# Fitting a helical minibinder to a VOC family protein

The site on this target, a VOC family protein from Pseudomonadota, mixes methionine, leucine and aromatic side chains with prolines and acidic groups, spread over strands and loops. The chemical problem is to cover its nonpolar surface without burying a charge that has no partner. Structures and outcomes here are model predictions, and experiments could show otherwise.

Target sequence: MSKLDLATSGKPVTYVYVTDVDRGLAFYRDTLGLSVVEGSADPYGCFLDLPGGLLRLTKMGDHQPSPHPVLGFEVADIAGTVAGLRGRGVTMDMFEGFGQDADGVATMPDGMKLAFFKDADGNALTLSQPA

Starting binder, 94 residues: SRETRIAYELFIFVFLSLVERMEKAESEEEAELVREAIKELMEVLKEYIKNDPKKLRRILEEAKEILEGSNIDDEEDRKRALREVLEVFRRNRQ

Here is the predicted structure of the unmutated complex.
């Protein structure tokens, strides 16, 4: 059976729902630094570039965010990334009993590091640094 | 390893589900059950993530199923699910 084209050349699209596109752009474009795909705006949203794919930012007026992540980034230096996020006004999520340091980074028993934060609509995002 | 990655994804799912239940807790009894569940989850992770990620996967799959199968809008069902999750974690310690 030949491989499907989505597995070999498909460009993944991650859909993120927000109640207000301009507020979403303030976060994803201005705070996170993602580039808007030129000409992609329509009445319901736009596309932004991700490493290896696209983010579709879509307006949904009654959106209720899940506690579970919609987007995660694997990073080489989670402490540096968290410092950068905090310097841009992001409050990192702090969870009781998770063993996070003062900046919000938890180190797992095998050395993996994790951190969590939210966009302006409460959509959950993650950072991970492999052990 | 592949099993370690699967176990971490399940851990994150279960952990964030418990965080949601803390936010929805309506009594000190319920909040205490959630705190205990998070504590026991962290102990199970510590015990198995390096030594037996396959077993950790199975433990977390069971916890995930219990949490998903409960009615999050019903306080008594939330408390029942938390007690069951605690039982899963406690019987697998050591």
């Amino acid at each position: 059976m030949s491989k499907l084209d989505l597995a070999t050349s498909g460009k993944p699209v991650t859909y993120v729902y927000v109640t207000d596109v301009d507020r979403g752009l303030a976060f994803y474009r201005d705070t996170l630094g993602l580039s808007v795909v030129e000409g992609s705006a329509d009445p319901y949203g736009c596309f932004l570039d991700l490493p290896g794919g696209l983010l579709r930012l879509t307006k949904m007026g009654d959106h209720q965010p899940s506690p579970h992540p919609v987007l995660g980034f694997e990073v080489a230096d989670i402490a540096g990334t968290v410092a950068g996020l905090r310097g841009r006004g992001v409050t990192m999520d702090m969870f009781e009993g998770f063993g996070q340091d003062a900046d919000g980074v938890a180190t797992m028993p095998d050395g993996m590091k994790l951190a969590f934060f939210k966009d302006a609509d409460g959509n959950a995002l993650t950072l991970s640094q492999p052990a | 390893s592949r099993e370690t990655r699967i176990a971490y994804e399940l851990f994150i799912f279960v952990f964030l589900s418990l965080v949601e239940r803390m936010e929805k807790a309506e009594s000190e009894e319920e909040a205490e059950l959630v705190r205990e569940a998070i504590k026991e989850l962290m102990e199970v992770l510590k015990e198995y993530i390096k030594n037996d990620p396959k077993k950790l996967r199975r433990i977390l799959e069971e916890a995930k199923e219990i949490l998903e199968g409960s009615n999050i809008d019903d306080e008594e069902d939330r408390k029942r699910a938390l007690r069951e999750v605690l039982e899963v974690f406690r019987r697998n310690r050591q």

Helix 1 of the binder runs across the target's strand residues M108, M112, L114 and F116 and reaches loop residues P67 to P69, F95, F98 and D110. Helix 2 meets the target's loops at E96 to F98, P109 and D110. Each mutant is made from, and compared with, the working design, meaning the best so far. Mutated positions always belong to the binder.

## F to A at position 15

The predicted affinity of the F to A mutant at position 15 comes out ahead of the starting design's. In helix 1, F15 lies against target F95 and F98, whereas alanine touches only F98. Binder I12 loses target F116, but binder F11 gains target M108 and L114, and binder V19 gains target F98. Removing the ring probably lets its neighbors settle closer. This mutant becomes the working design.

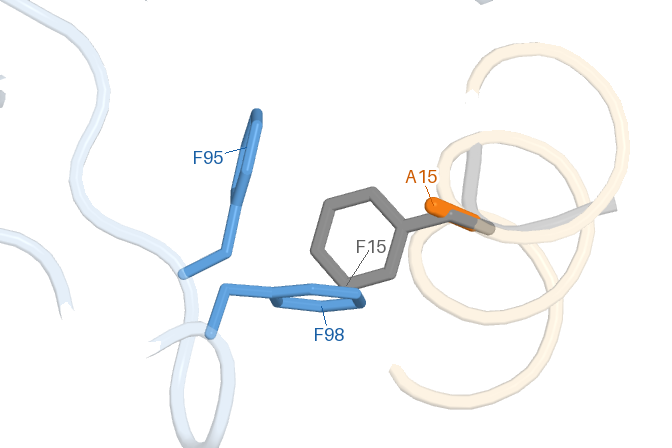
F to A at position 15, with the old side chain gray, the new one orange, and target F95 and F98 blue. Dashes in these pictures mark polar contacts in a single prediction; only those that persist from model to model count as bonds in the text.

## R to K at position 80

With R to K at position 80, the complex is expected to be about as stable as before. This helix 4 site stays positive, and neither residue makes lasting contact with the target. The working design is unchanged.

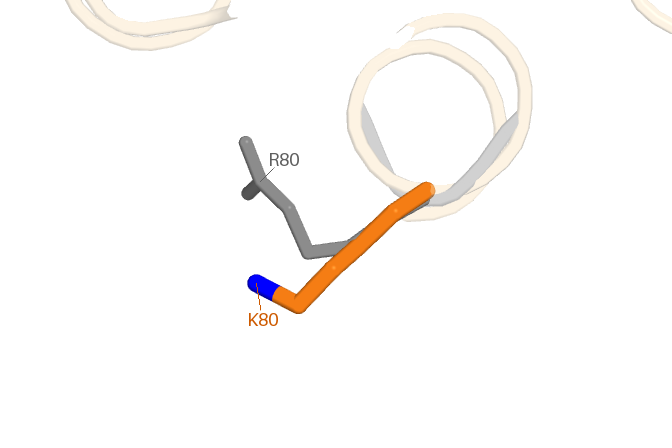
R to K at position 80, with no target residue close enough to draw.

## A to F at position 15, L to F at position 16

The binder with A to F at position 15 and L to F at position 16 is a far weaker predicted hit. F15 regains target F95, while F16 keeps target H68, P69 and F116 but loses F95. Binder F11 leaves target M108 and L114, and binder I12 also leaves L114. Adjacent rings may prop helix 1 off the strands, though the share due to F16 is unknown. Neither is kept.

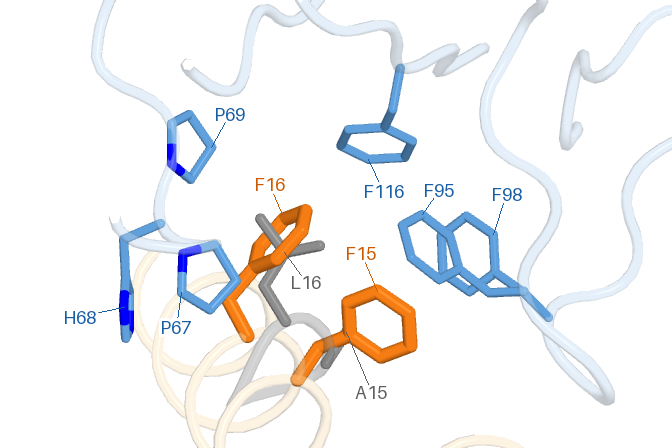
A to F at position 15 and L to F at position 16, with target P67, H68, P69, F95, F98 and F116.

## L to V at position 10

In modelled affinity, L to V at position 10 beats the working design. Neither side chain at this helix 1 position steadily touches the target, so the contacts do not explain the gain. V10 joins A15 in the working design.

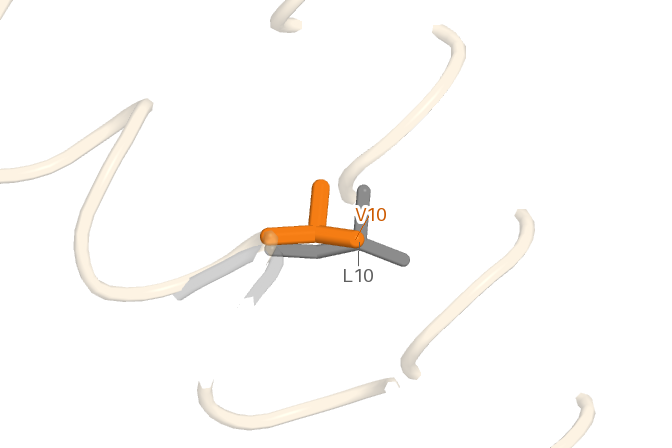
L to V at position 10, with no target residue near enough to show.

## E to K at position 84

If the binder takes E to K at position 84, computed stability of the complex stays about level. The charge reverses, but on helix 4, with no steady target partner for either residue. E84 stays.

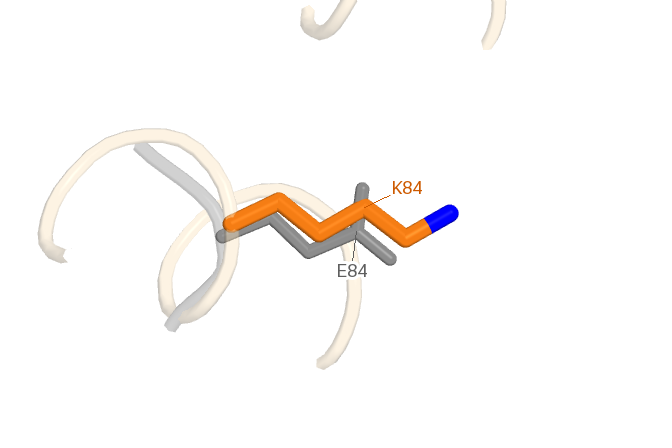
E to K at position 84, too far from the target for any of its residues to appear.

## I to E at position 6, K to A at position 46

Carrying I to E at position 6 and K to A at position 46, the binder is predicted to be a stronger hit. Position 6, in helix 1, has no steady target contact before or after. In helix 2, alanine touches target P109 as lysine did, and binder M42 newly reaches target M108. A shorter side chain may let helix 2 sit closer, but neither mutation can be credited alone. Both enter the working design.

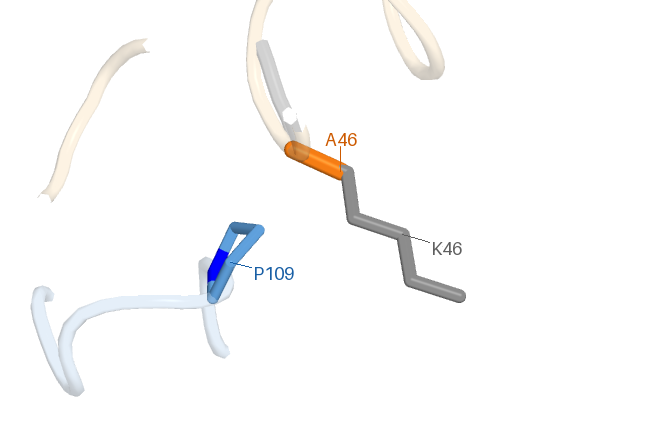
K to A at position 46, beside target P109.

## Y to R at position 8

Predicted affinity falls far behind the working design's with Y to R at position 8. In helix 1, Y8 rests on target M108, D110 and M112 and hydrogen-bonds to D110. Arginine still touches both methionines and forms a salt bridge with D110. However, binder R5 loses its salt bridge to target E74, binder F11 loses target L114, and binder M42 loses target M108. A flexible, charged chain seems a poor substitute for a flat ring in supporting this packing. Y8 stays.

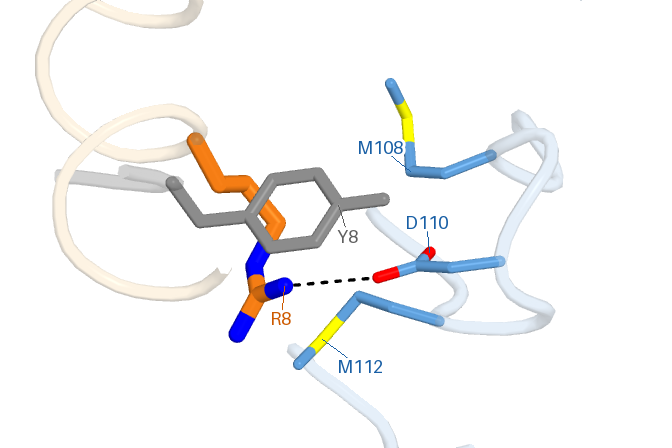
Y to R at position 8, with target M108, D110 and M112.

## Y to Q at position 8

Given Y to Q at position 8, the modelled complex is much less stable. Glutamine keeps a hydrogen bond to target D110 and touches M112, but misses M108. Binder F11 and M42 again lose target L114 and M108, respectively. Satisfying the aspartate is apparently only part of tyrosine's job, and the mutant is dropped.

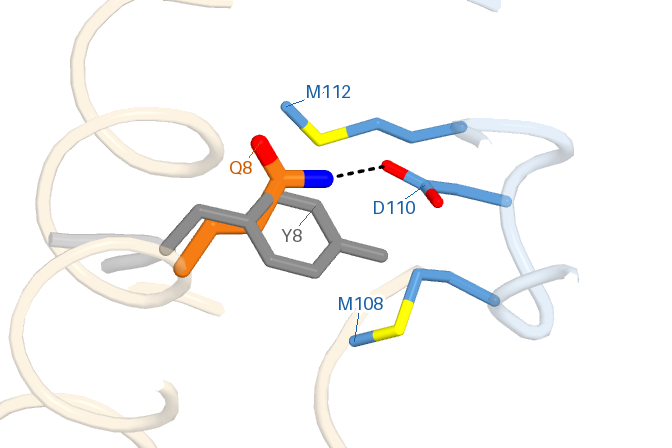
Y to Q at position 8, with target M108, D110 and M112.

## L to S at position 45

The binder with L to S at position 45 is a weaker predicted hit. From helix 2, leucine covers target M108 and P109, while serine holds no steady contact. It is probably too short and polar for this greasy patch. L45 stays.

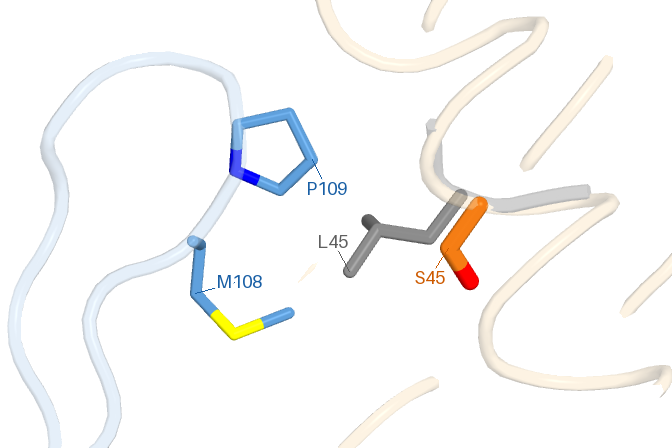
L to S at position 45, near target M108 and P109.

## F to M at position 13, A to F at position 15

Computed affinity lags far behind when F to M at position 13 accompanies A to F at position 15. In helix 1, F13 lies against target H68, which methionine only grazes. F15 recovers target F95 and binder I12 recovers target F116, but binder R5, F11 and V19 lose target E74, L114 and F98, respectively. This partly reverses the rearrangement seen with A15, suggesting crowding, and the thinner cover on H68 may add to the cost. Neither is kept.

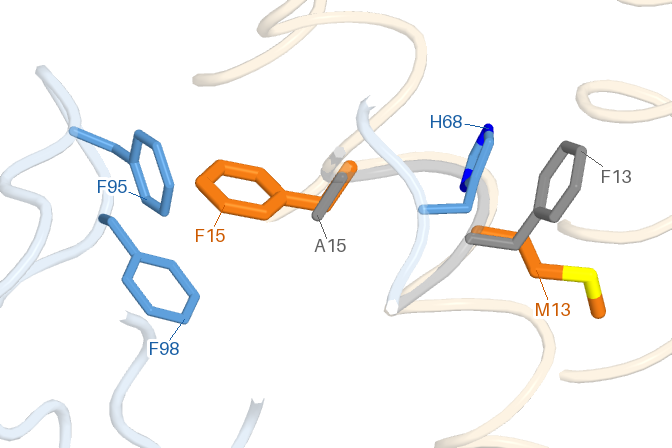
F to M at position 13 and A to F at position 15, with target H68, F95 and F98.

## F to L at position 13, E to R at position 20

Assuming F to L at position 13 and E to R at position 20, the complex is predicted to be less stable. Leucine still touches target H68, which gains hydrogen bonds with binder S17 and, through the backbone, with L13. Farther along helix 1, arginine meets target P67 as glutamate did. Lost ring-to-ring packing on H68 could outweigh the new bonds, but the charge reversal may also matter. Both are discarded.

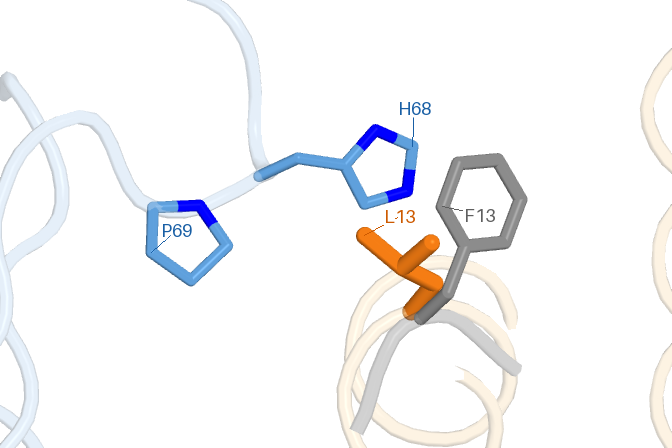
F to L at position 13, with target H68 and P69.

## Y to N at position 8, I to L at position 38

With Y to N at position 8 and I to L at position 38, the binder is a much weaker hit in the prediction. Asparagine, like glutamine, keeps target D110 and M112 but loses M108. In helix 2, I38 sits on target G97 and F98, whereas leucine merely brushes E96. Binder T4 gains target D110, but binder F11, V19 and M42 lose target L114, F98 and M108, respectively. Losing tyrosine could account for the drop, so leucine's cost is uncertain. Neither is kept.

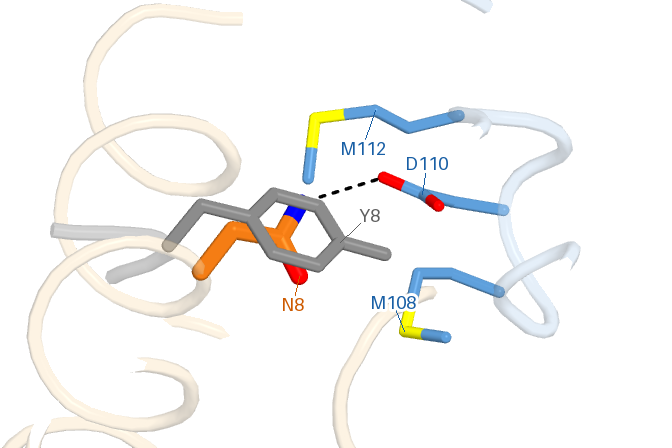
Y to N at position 8, with target M108, D110 and M112.

## L to P at position 16

The expected affinity of the L to P mutant at position 16 trails by a wide margin. Leucine spans target H68, P69, F95 and F116, while proline reaches only P67. Binder I12 loses target L114, although binder S17 gains a hydrogen bond to target H68. Proline lacks a backbone NH, so it may distort helix 1 as well as vacate the patch. L16 stays.

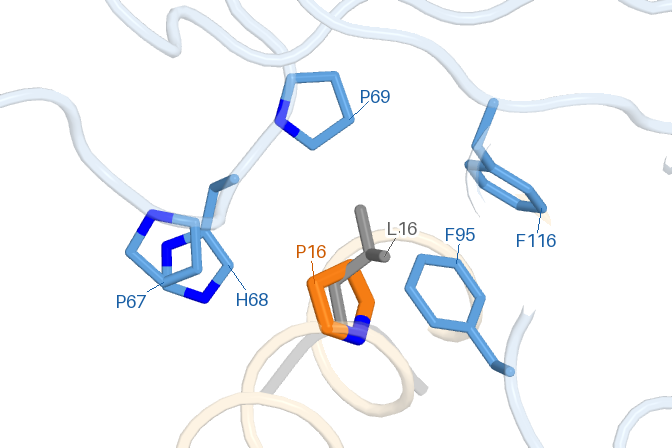
L to P at position 16, with target P67, H68, P69, F95 and F116.

## Y to R at position 8, E to R at position 20

Should the binder acquire Y to R at position 8 and E to R at position 20, the computed complex is far less stable. R8 pairs with target D110 and touches M112, but misses M108, while R20 stays on target P67. Binder R5, F11 and M42 lose the same partners as with R8 alone, which likely explains most of the drop. Both are discarded.

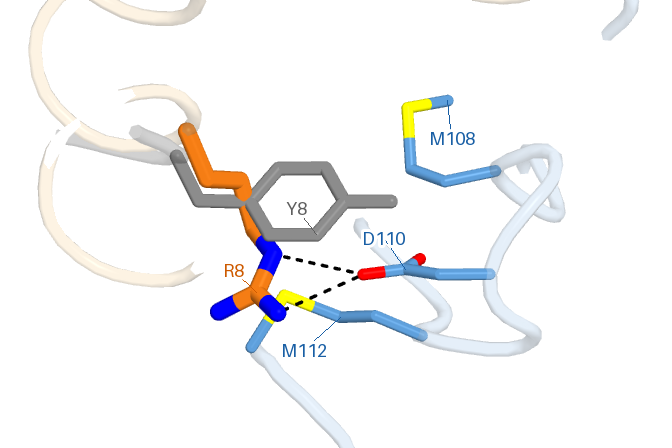
Y to R at position 8, shown with target M108, D110 and M112.

## T to R at position 4, E to Y at position 20

The binder with T to R at position 4 and E to Y at position 20 is predicted to be a comparable hit. Early in helix 1, threonine only skims target D110, and arginine makes a salt bridge with it. Tyrosine takes over the contact with target P67. The bridge may add little because water competes for both charges, or the mutations may offset each other. The working design stands.

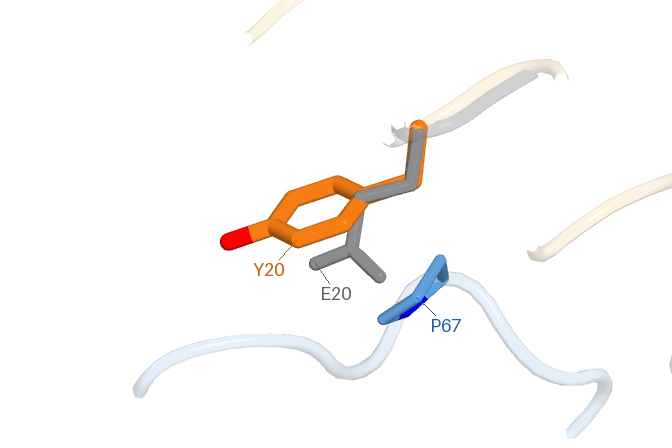
E to Y at position 20, beside target P67.

## V to I at position 88

Modelled affinity comes out about even for V to I at position 88. Neither residue at this helix 4 site steadily contacts the target. Binder I49 slips off target P109 at no evident cost. V88 stays.

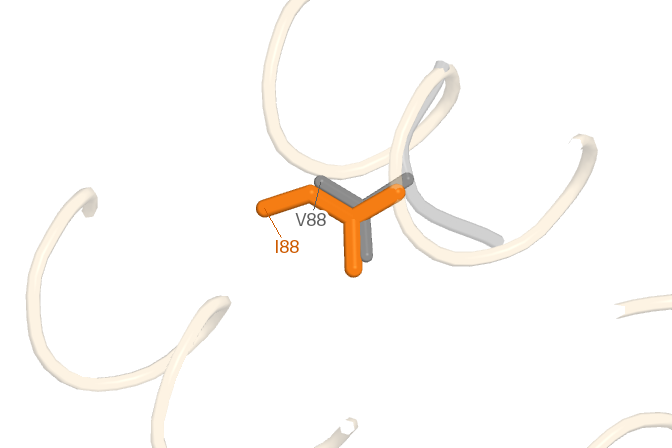
V to I at position 88, with no target residue within drawing range.

## L to Y at position 45, K to A at position 50

With L to Y at position 45 and K to A at position 50, the complex is expected to be much less stable. Tyrosine keeps target M108 and P109 and adds packing and a hydrogen bond with D110, which position 50 in helix 2 no longer reaches. Binder Y8, F11 and I49 lose target M108, L114 and P109, respectively. The larger ring may displace its neighbors, although its effect cannot be separated from alanine's. Neither is kept.

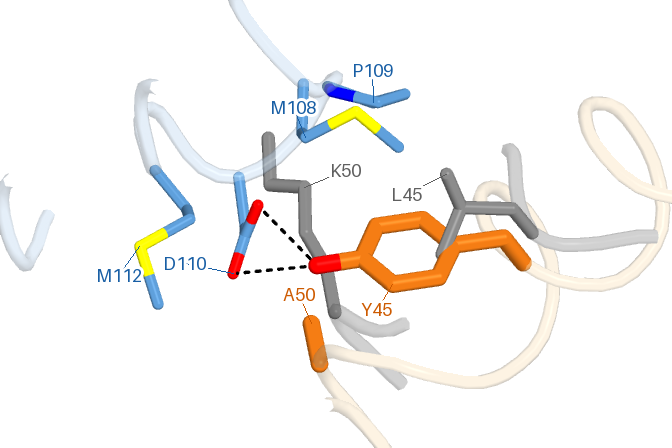
L to Y at position 45 and K to A at position 50, with target M108, P109, D110 and M112.

## K to N at position 50

The binder with K to N at position 50 is a similar predicted hit to the working design. Asparagine rests against target D110 as lysine does, suggesting that this contact needs no positive charge. K50 stays.

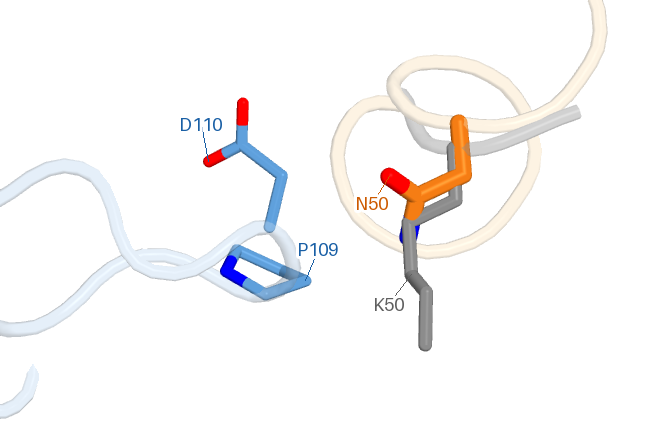
K to N at position 50, with target P109 and D110.

## I to N at position 38

In predicted affinity, I to N at position 38 falls behind. Isoleucine lies on target G97 and F98, whereas asparagine makes only glancing contact with E96 and F98. Binder V19 and M42 also lose target F98, so isoleucine probably helps hold a nonpolar cluster around that ring. I38 stays.

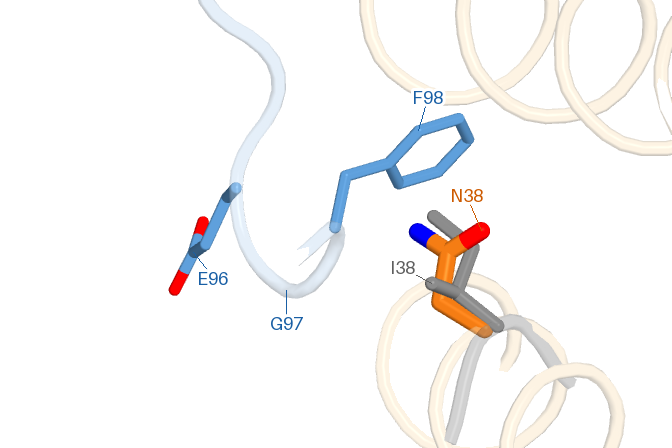
I to N at position 38, with target E96, G97 and F98.

## The final design

The best design carries I to E at position 6, L to V at position 10, F to A at position 15 and K to A at position 46. It is predicted to bind far better than the start, and its interface is modelled with confidence.

Final sequence: SRETREAYEVFIFVALSLVERMEKAESEEEAELVREAIKELMEVLAEYIKNDPKKLRRILEEAKEILEGSNIDDEEDRKRALREVLEVFRRNRQ

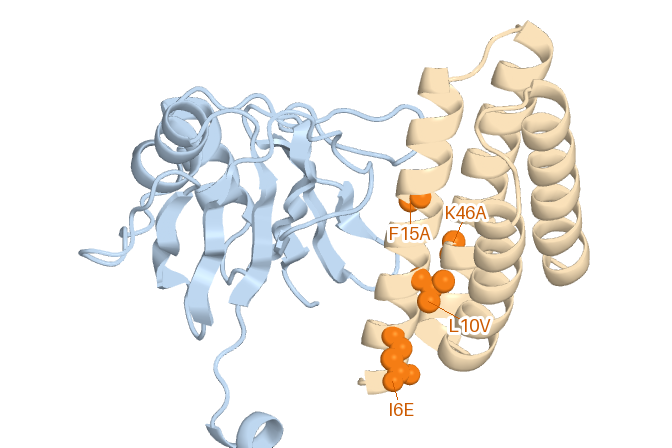
The whole final complex, with the target pale blue, the binder pale orange, and side chains that differ from the start as orange spheres.

## What this target wants from a binder

The predictions favor close nonpolar packing from helices 1 and 2. At binder position 8 they favor tyrosine, whose ring covers target M108 and M112 while it hydrogen-bonds to D110. They favor a small residue at 15, which appears to let binder F11 reach target M108 and L114 and binder V19 reach target F98.

Nonpolar side chains of moderate size are preferred at binder L16, against target H68, P69, F95 and F116; at I38, against target G97 and F98; and at L45, against target M108 and P109. Evidence for a ring at 13, facing target H68, and for E6 and A46 comes only from paired mutations, and the benefit of V10 is unexplained. Position 50 accepts a neutral polar residue, and the helix 4 substitutions make little difference.

The predictions argue against replacing Y8 with arginine or an amide, restoring bulk at 15, placing proline at 16, or putting small polar residues at 38 or 45. At this site, a new salt bridge or hydrogen bond is not expected to make up for disturbed packing.